User: What surface does this nanobody cover on its target, an ArnR1-like winged helix-turn-helix domain-containing protein from a Candidatus Bathyarchaeota archaeon?

Target: MVPKKMKRRSKLEIYLDILEAVSKTGKLTHIGNMANLSWKDAVKHLEFLKNKGFVETVKTGNGREEYKLTQKGYEALETLQKITDALAPKLTY

Starting nanobody: QVQLVESGGGLVQPGRSLRLSCAASGYTRVIVRMAWYRQAPGKQRELVASIWLDGITNYADSVKGRFTISRDNGKNTVYLQMNSLKPEDTAVYYCNVRTGTYWGQGTQVTVSS

Structure prediction before any mutation:
Amino acid sequence: MVPKKMKRRSKLEIYLDILEAVSKTGKLTHIGNMANLSWKDAVKHLEFLKNKGFVETVKTGNGREEYKLTQKGYEALETLQKITDALAPKLTY
Amino acid sequence: QVQLVESGGGLVQPGRSLRLSCAASGYTRVIVRMAWYRQAPGKQRELVASIWLDGITNYADSVKGRFTISRDNGKNTVYLQMNSLKPEDTAVYYCNVRTGTYWGQGTQVTVSS
Repeated sequence: MVPKKMKRRSKLEIYLDILEAVSKTGKLTHIGNMANLSWKDAVKHLEFLKNKGFVETVKTGNGREEYKLTQKGYEALETLQKITDALAPKLTY
Repeated sequence: QVQLVESGGGLVQPGRSLRLSCAASGYTRVIVRMAWYRQAPGKQRELVASIWLDGITNYADSVKGRFTISRDNGKNTVYLQMNSLKPEDTAVYYCNVRTGTYWGQGTQVTVSS
């Protein structure tokens, strides 16, 4: 059986997932895995976020580039988390 | 369910120290910012200190040099080391996550002779 096409997340959901992943790891492959993105999509979205000033690249001791959140990125992550929490269905009584 | 539990408050003499703790539970996502606020009787709740996931801190002017905020990300716990306590520090201290969104029940700190 051929797998069905996966439902698309909204871009805001994807950015929330990416920003959260970058807060935990700077490595592209780990970011992609944590955010459930292909390598190609992870690069595309990370470059977009870098151009907007939410992430930056830094060089490690071995010369490899890793991603980090800027302060603007941390603020954006918290804002997206607040919005997501506010809009989540509540199942408690 | 997100829950915040403060501890470490009490009655102390001026000049003494207290260490507050707040453990956060029920989170499905990383906690980016943790903070301590306080509210004295008849006053508005005010920010005391905050700390971001990368370790950047902010302090109210009235506590700079006396209070130190820190966090243990593995335990989702934030601490407030309060040294050189003054009667003016008397308040209920509240833990906060997500800038004003989730609050603990508060812990009383009383500084008096």

Model: It covers a helical surface formed by target residues between L16 and K24 and between Q71 and D85, mixing charged, polar and nonpolar side chains. Numbering is sequential along each chain and follows no antibody scheme. All structures and binding changes here are computed, and none has been checked by experiment. Each design is compared with the template, meaning the best design so far.

User: What does L53D in the binder's CDR2 do?

Model: It scores far below the template. L53 rests against target Y74, and with aspartate there the binder cannot be placed reliably. A charged group is probably a poor substitute for leucine against an aromatic ring.

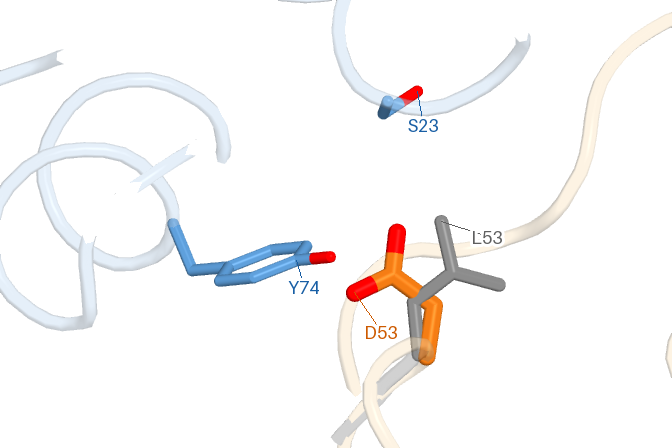
L53D overlaid on the earlier pose near target S23 and Y74, with the old side chain gray, the new one orange and target residues blue. These views use one predicted model apiece and draw its polar contacts as dashes; only those that persist from model to model count as bonds in the text.

User: What about R33E with T101G?

Model: The pair is predicted to bind far worse. In the template, CDR1's R33 lies against target E78 and CDR3's T101 grazes target K82, while the variant has no dependable pose. Repulsion from E78 is plausible, but the two mutations' effects cannot be separated.

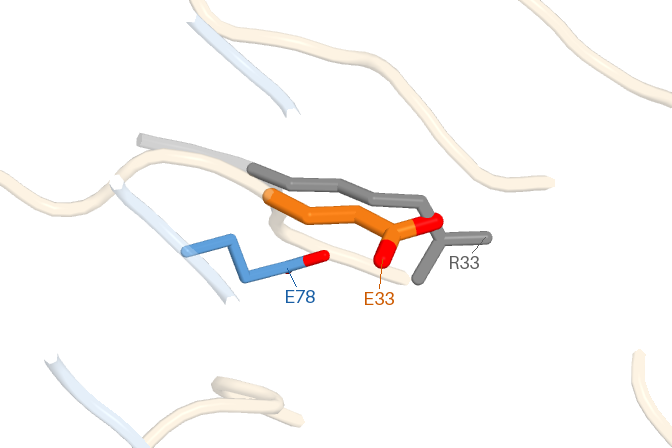
R33E beside target E78.

User: And V30A in CDR1?

Model: It scores about level with the template, so valine stays. Alanine trades packing against target E20 for a backbone hydrogen bond to it and keeps the backbone bond to target Q81. Binder W52 also gains contact with target Q71.

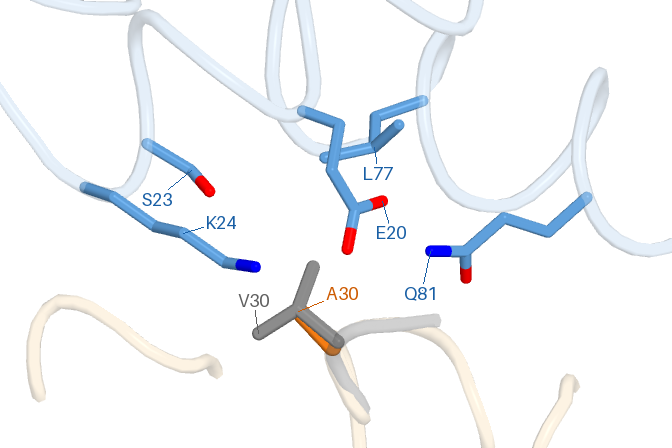
V30A among target E20, K24 and Q81.

User: How does R29H with T101I fare?

Model: The predicted effect is negative. CDR1's R29 lies along target L16 and E20 and forms salt bridges with D17 and E20, whereas histidine only touches and hydrogen-bonds to E20. I101 meets target K82 as binder R98 loses that contact. The missing salt bridges are a likely cause, though neither mutation is tested alone.

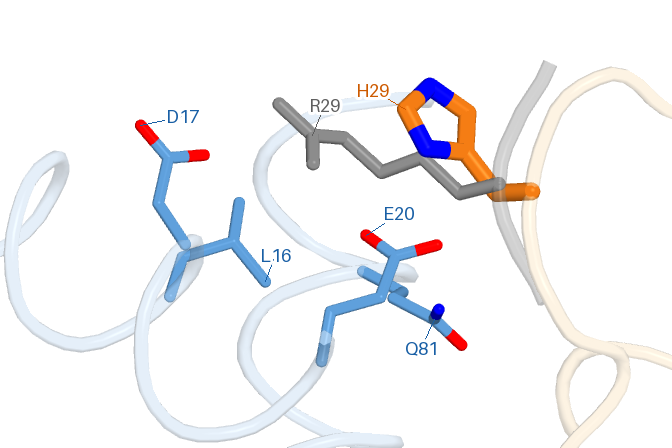
R29H with target L16, D17 and E20.

User: What happens with D54N in CDR2?

Model: It is predicted to strengthen binding, and this design becomes the template. Asparagine keeps the contact with target Y74 and adds a hydrogen bond to target Q71. Its amide can donate hydrogen bonds as aspartate cannot, and shedding a negative charge may suit this acid-rich surface.

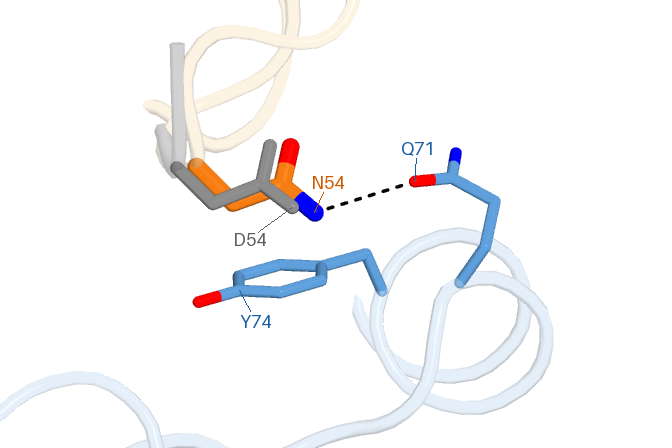
D54N beside target Q71 and Y74.

User: And Y102E in CDR3?

Model: The predicted effect is neutral, and tyrosine stays. Its hydrogen bond to target D85 goes, and glutamate finds no lasting partner. A new salt bridge between binder R33 and target E78 may compensate.

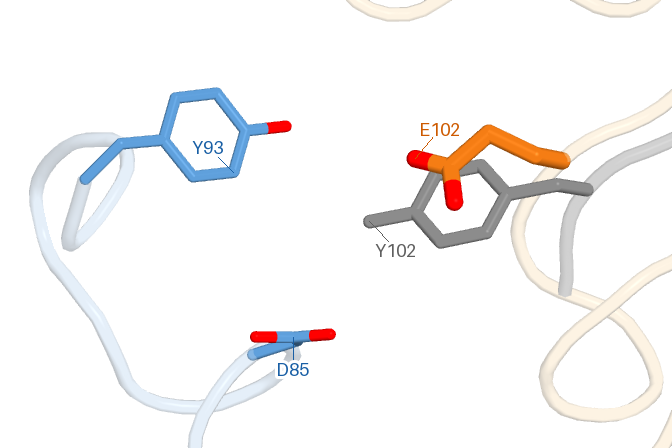
Y102E with target D85 and Y93.

User: What does V32Q in CDR1 do?

Model: It is predicted to weaken binding greatly. V32 nestles against target L77 and E78, and the glutamine design yields no trustworthy pose. The longer side chain may not fit there.

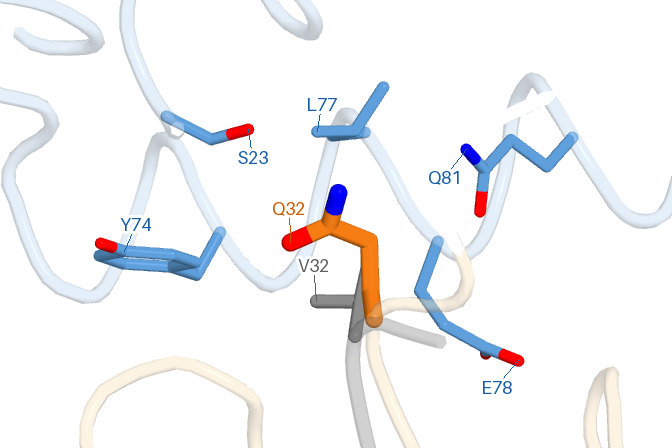
V32Q among target Y74, L77 and E78.

User: How about I56V with R98L?

Model: This design scores above the template, and both mutations carry forward. CDR2 position 56 only brushes target Q71 with either residue. In CDR3, leucine gives up arginine's hydrogen bond to target Q81 and salt bridge with D85, and lies against Q81, K82 and D85. It may suit the carbon portions of those polar side chains, although the gain belongs to the pair.

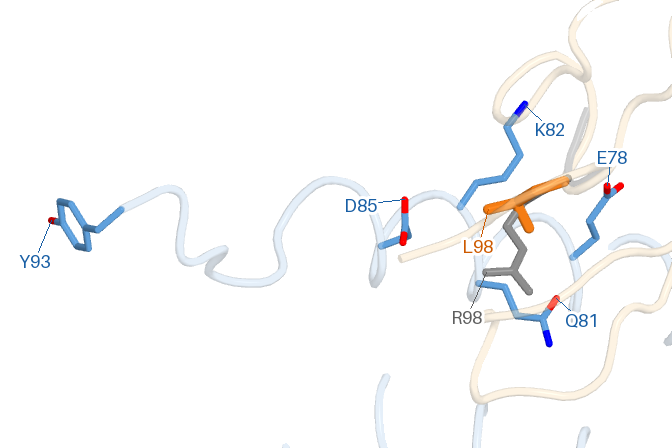
R98L with target Q81, K82 and D85.

User: What about V30I?

Model: Predicted binding is essentially unchanged, so the template stands. Isoleucine keeps valine's contact with target E20 and backbone bond to Q81, and also reaches K24, to no evident benefit.

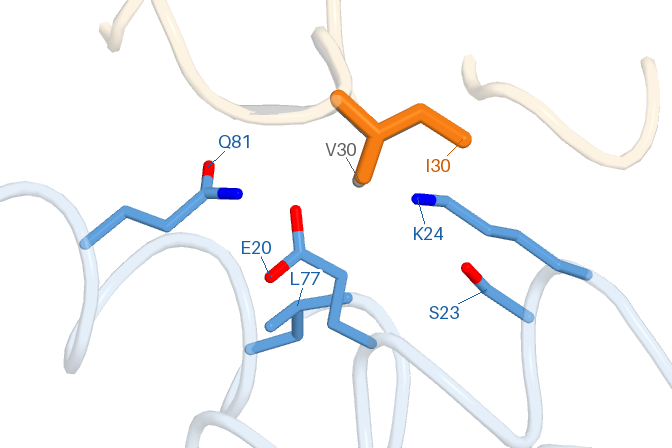
V30I near target E20, K24 and Q81.

User: And V32K?

Model: The predicted effect is strongly negative. Lysine still touches target L77 and forms a salt bridge with E20, but leaves E78. Binder V30 loses its contacts with target E20 and Q81, and binder R29 loses target L16. Accommodating a long side chain seems to disturb the neighbouring CDR1 contacts.

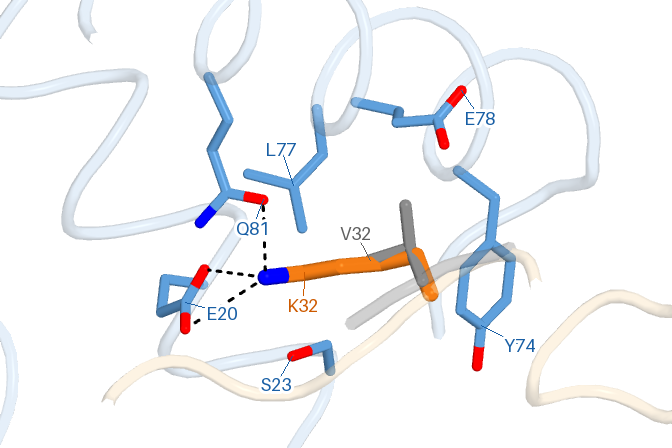
V32K with target E20, L77 and E78.

User: How does L98Y fare?

Model: It is predicted to bind worse. Tyrosine keeps leucine's contacts with target Q81 and K82 but loses D85. The large, rigid ring may fit this spot less well than an aliphatic chain.

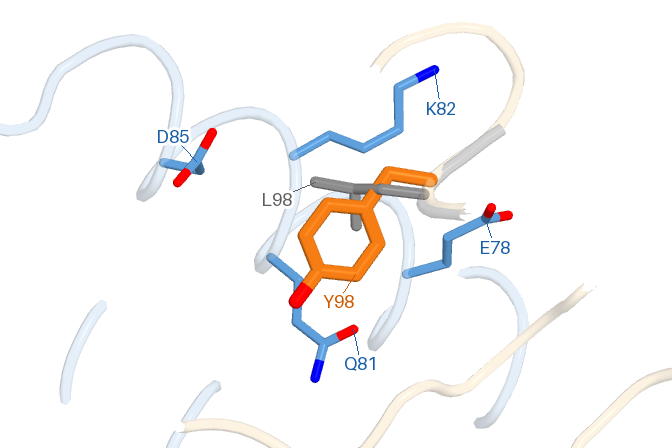
L98Y beside target Q81, K82 and D85.

User: What does Y27R in CDR1 do?

Model: It scores on a par with the template and is not kept. Tyrosine only skims target Q81, while arginine forms a salt bridge with target D85. Binder Y102 stops resting against D85, so one contact may simply replace another.

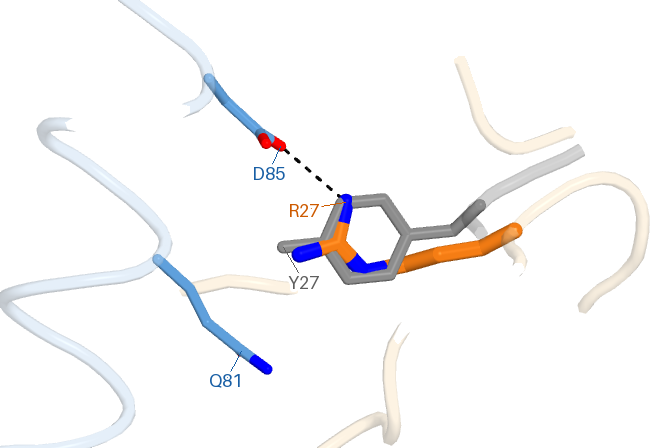
Y27R near target Q81 and D85.

User: And L98G?

Model: This mutation is predicted to weaken binding. Leucine's packing disappears, and glycine hardly reaches target E78 and K82. Binder T99 loses its backbone hydrogen bonds to both, and binder Y102 loses its bond to target D85. New contacts from binder Y27, R33 and T99 apparently cannot offset the missing side chain and a possibly looser loop.

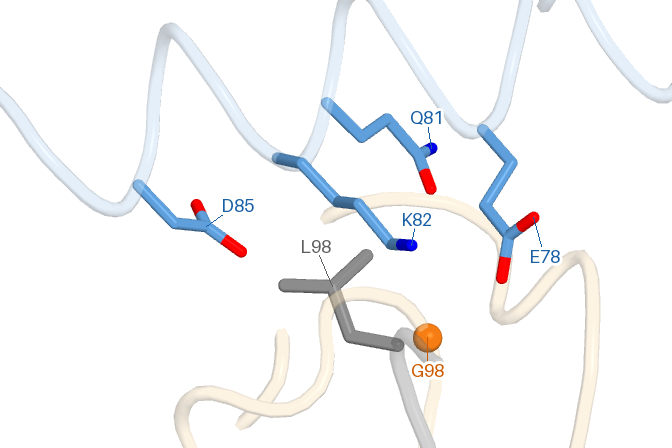
L98G with target E78, Q81, K82 and D85.

User: What happens with V32N?

Model: It scores about the same as the template, which keeps valine. Asparagine retains contact with target L77 and hydrogen-bonds to E78 and the backbone of Y74. Binder R33 switches from packing to a backbone bond with E78. Set beside glutamine and lysine, this suggests that length matters more than polarity here.

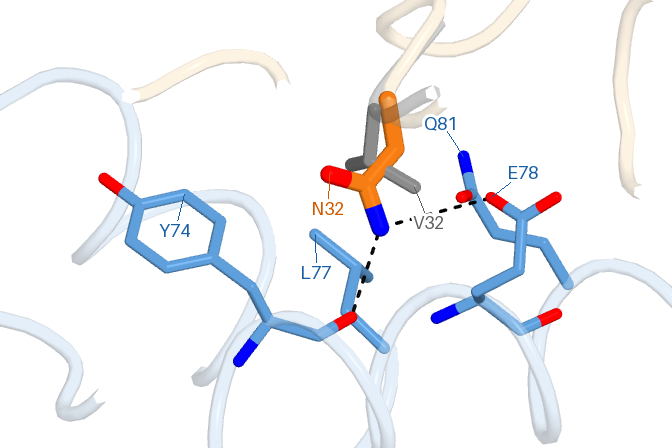
V32N among target Y74, L77 and E78.

User: How about R33D?

Model: It scores below the template. Where arginine lies against target E78, aspartate brings two negative charges together, and they probably repel. Binder L98 and Y102 also lose packing around target D85, although binder Y27 gains contacts there.

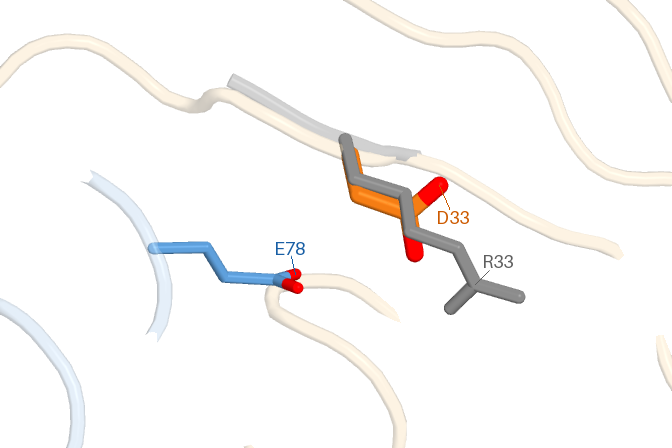
R33D beside target E78.

User: And Y27I with V30T?

Model: Together they make little predicted difference, and neither is kept. Position 27 loses its faint contact with target Q81. T30 keeps the backbone bond to Q81 and replaces packing against target E20 with hydrogen bonds. That backbone bond survives every substitution tried at position 30, which may explain the tolerance.

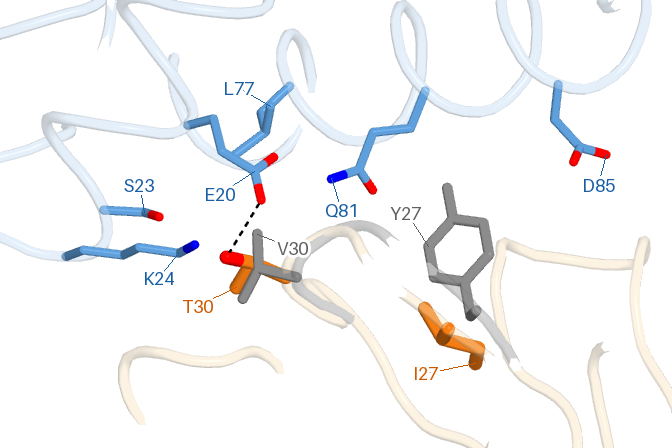
V30T and Y27I with target E20, Q81 and D85.

User: What does L98V do?

Model: It is predicted to bind about equally well, so leucine stays. Valine touches only target K82, dropping Q81 and D85, while binder Y27 gains packing and a hydrogen bond at D85. A smaller branched aliphatic residue appears sufficient.

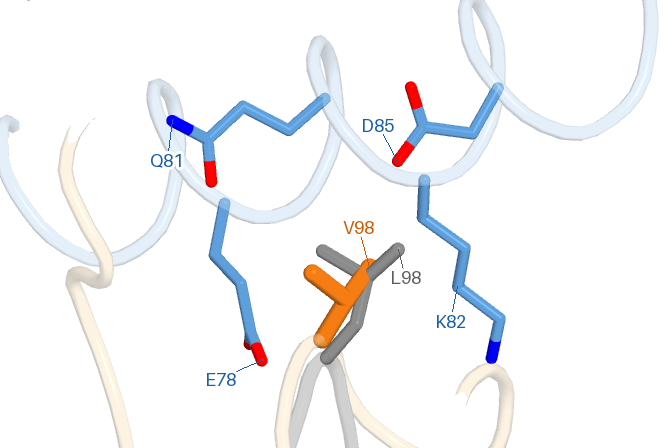
L98V near target Q81, K82 and D85.

User: What about W52Y in CDR2?

Model: The predicted effect is negative. Tryptophan spans target Y74, E75 and E78, while tyrosine reaches only Y74 and E75. The broader indole ring probably covers this stretch of helix better.

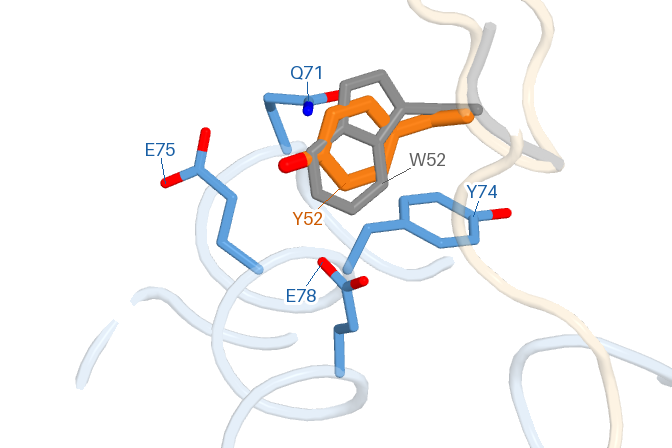
W52Y with target Y74, E75 and E78.

User: And Y27F with Y102D?

Model: That design is predicted to bind worse. Neither new residue holds a contact, so Y27's light touch on target Q81 and Y102's packing and hydrogen bond at D85 are gone. Binder L98 also leaves D85, and binder T99 loses its hydrogen bonds to target E78, though binder R33 and L98 gain contacts there. Since Y102E is neutral on an earlier template, the wider CDR3 disturbance may matter more than losing tyrosine, but neither mutation can be blamed alone.

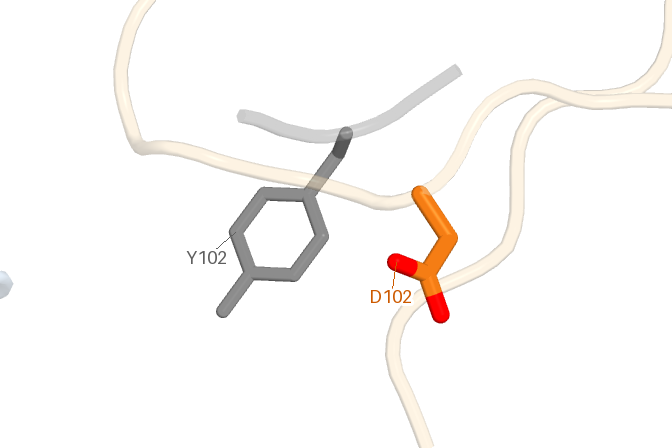
Y102D with the old binder overlaid on the new pose and no target residue close enough to draw.

User: Which design is best overall?

Model: The one carrying D54N, I56V and R98L, which scores far above the start and has a confidently predicted interface.

Its sequence: QVQLVESGGGLVQPGRSLRLSCAASGYTRVIVRMAWYRQAPGKQRELVASIWLNGVTNYADSVKGRFTISRDNGKNTVYLQMNSLKPEDTAVYYCNVLTGTYWGQGTQVTVSS

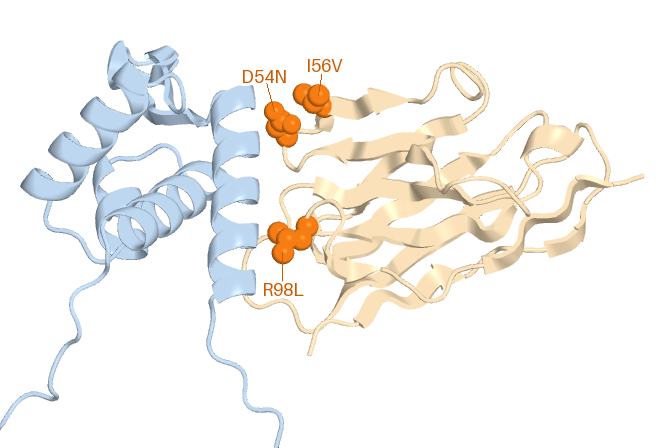
The final complex, with the target pale blue, the binder pale orange and side chains that differ from the start as orange spheres.

User: What does this target want from a binder?

Model: In CDR1, the predictions favor arginine at 29 facing target D17 and E20, arginine at 33 beside target E78, and a compact valine or asparagine at 32 against target L77. In CDR2, they favor broad W52 and nonpolar L53 against target Y74, with neutral N54 bonding to target Q71. In CDR3, they favor leucine or valine at 98, and the best design keeps T99's hydrogen bonds to target E78 and K82. Binder positions 27 and 30 are more permissive.

The predictions argue against acidic residues at binder positions 33 and 53, long side chains at 32, tyrosine at 52, and glycine or tyrosine at 98. They also suggest that a new salt bridge is worth little when it displaces neighbouring contacts.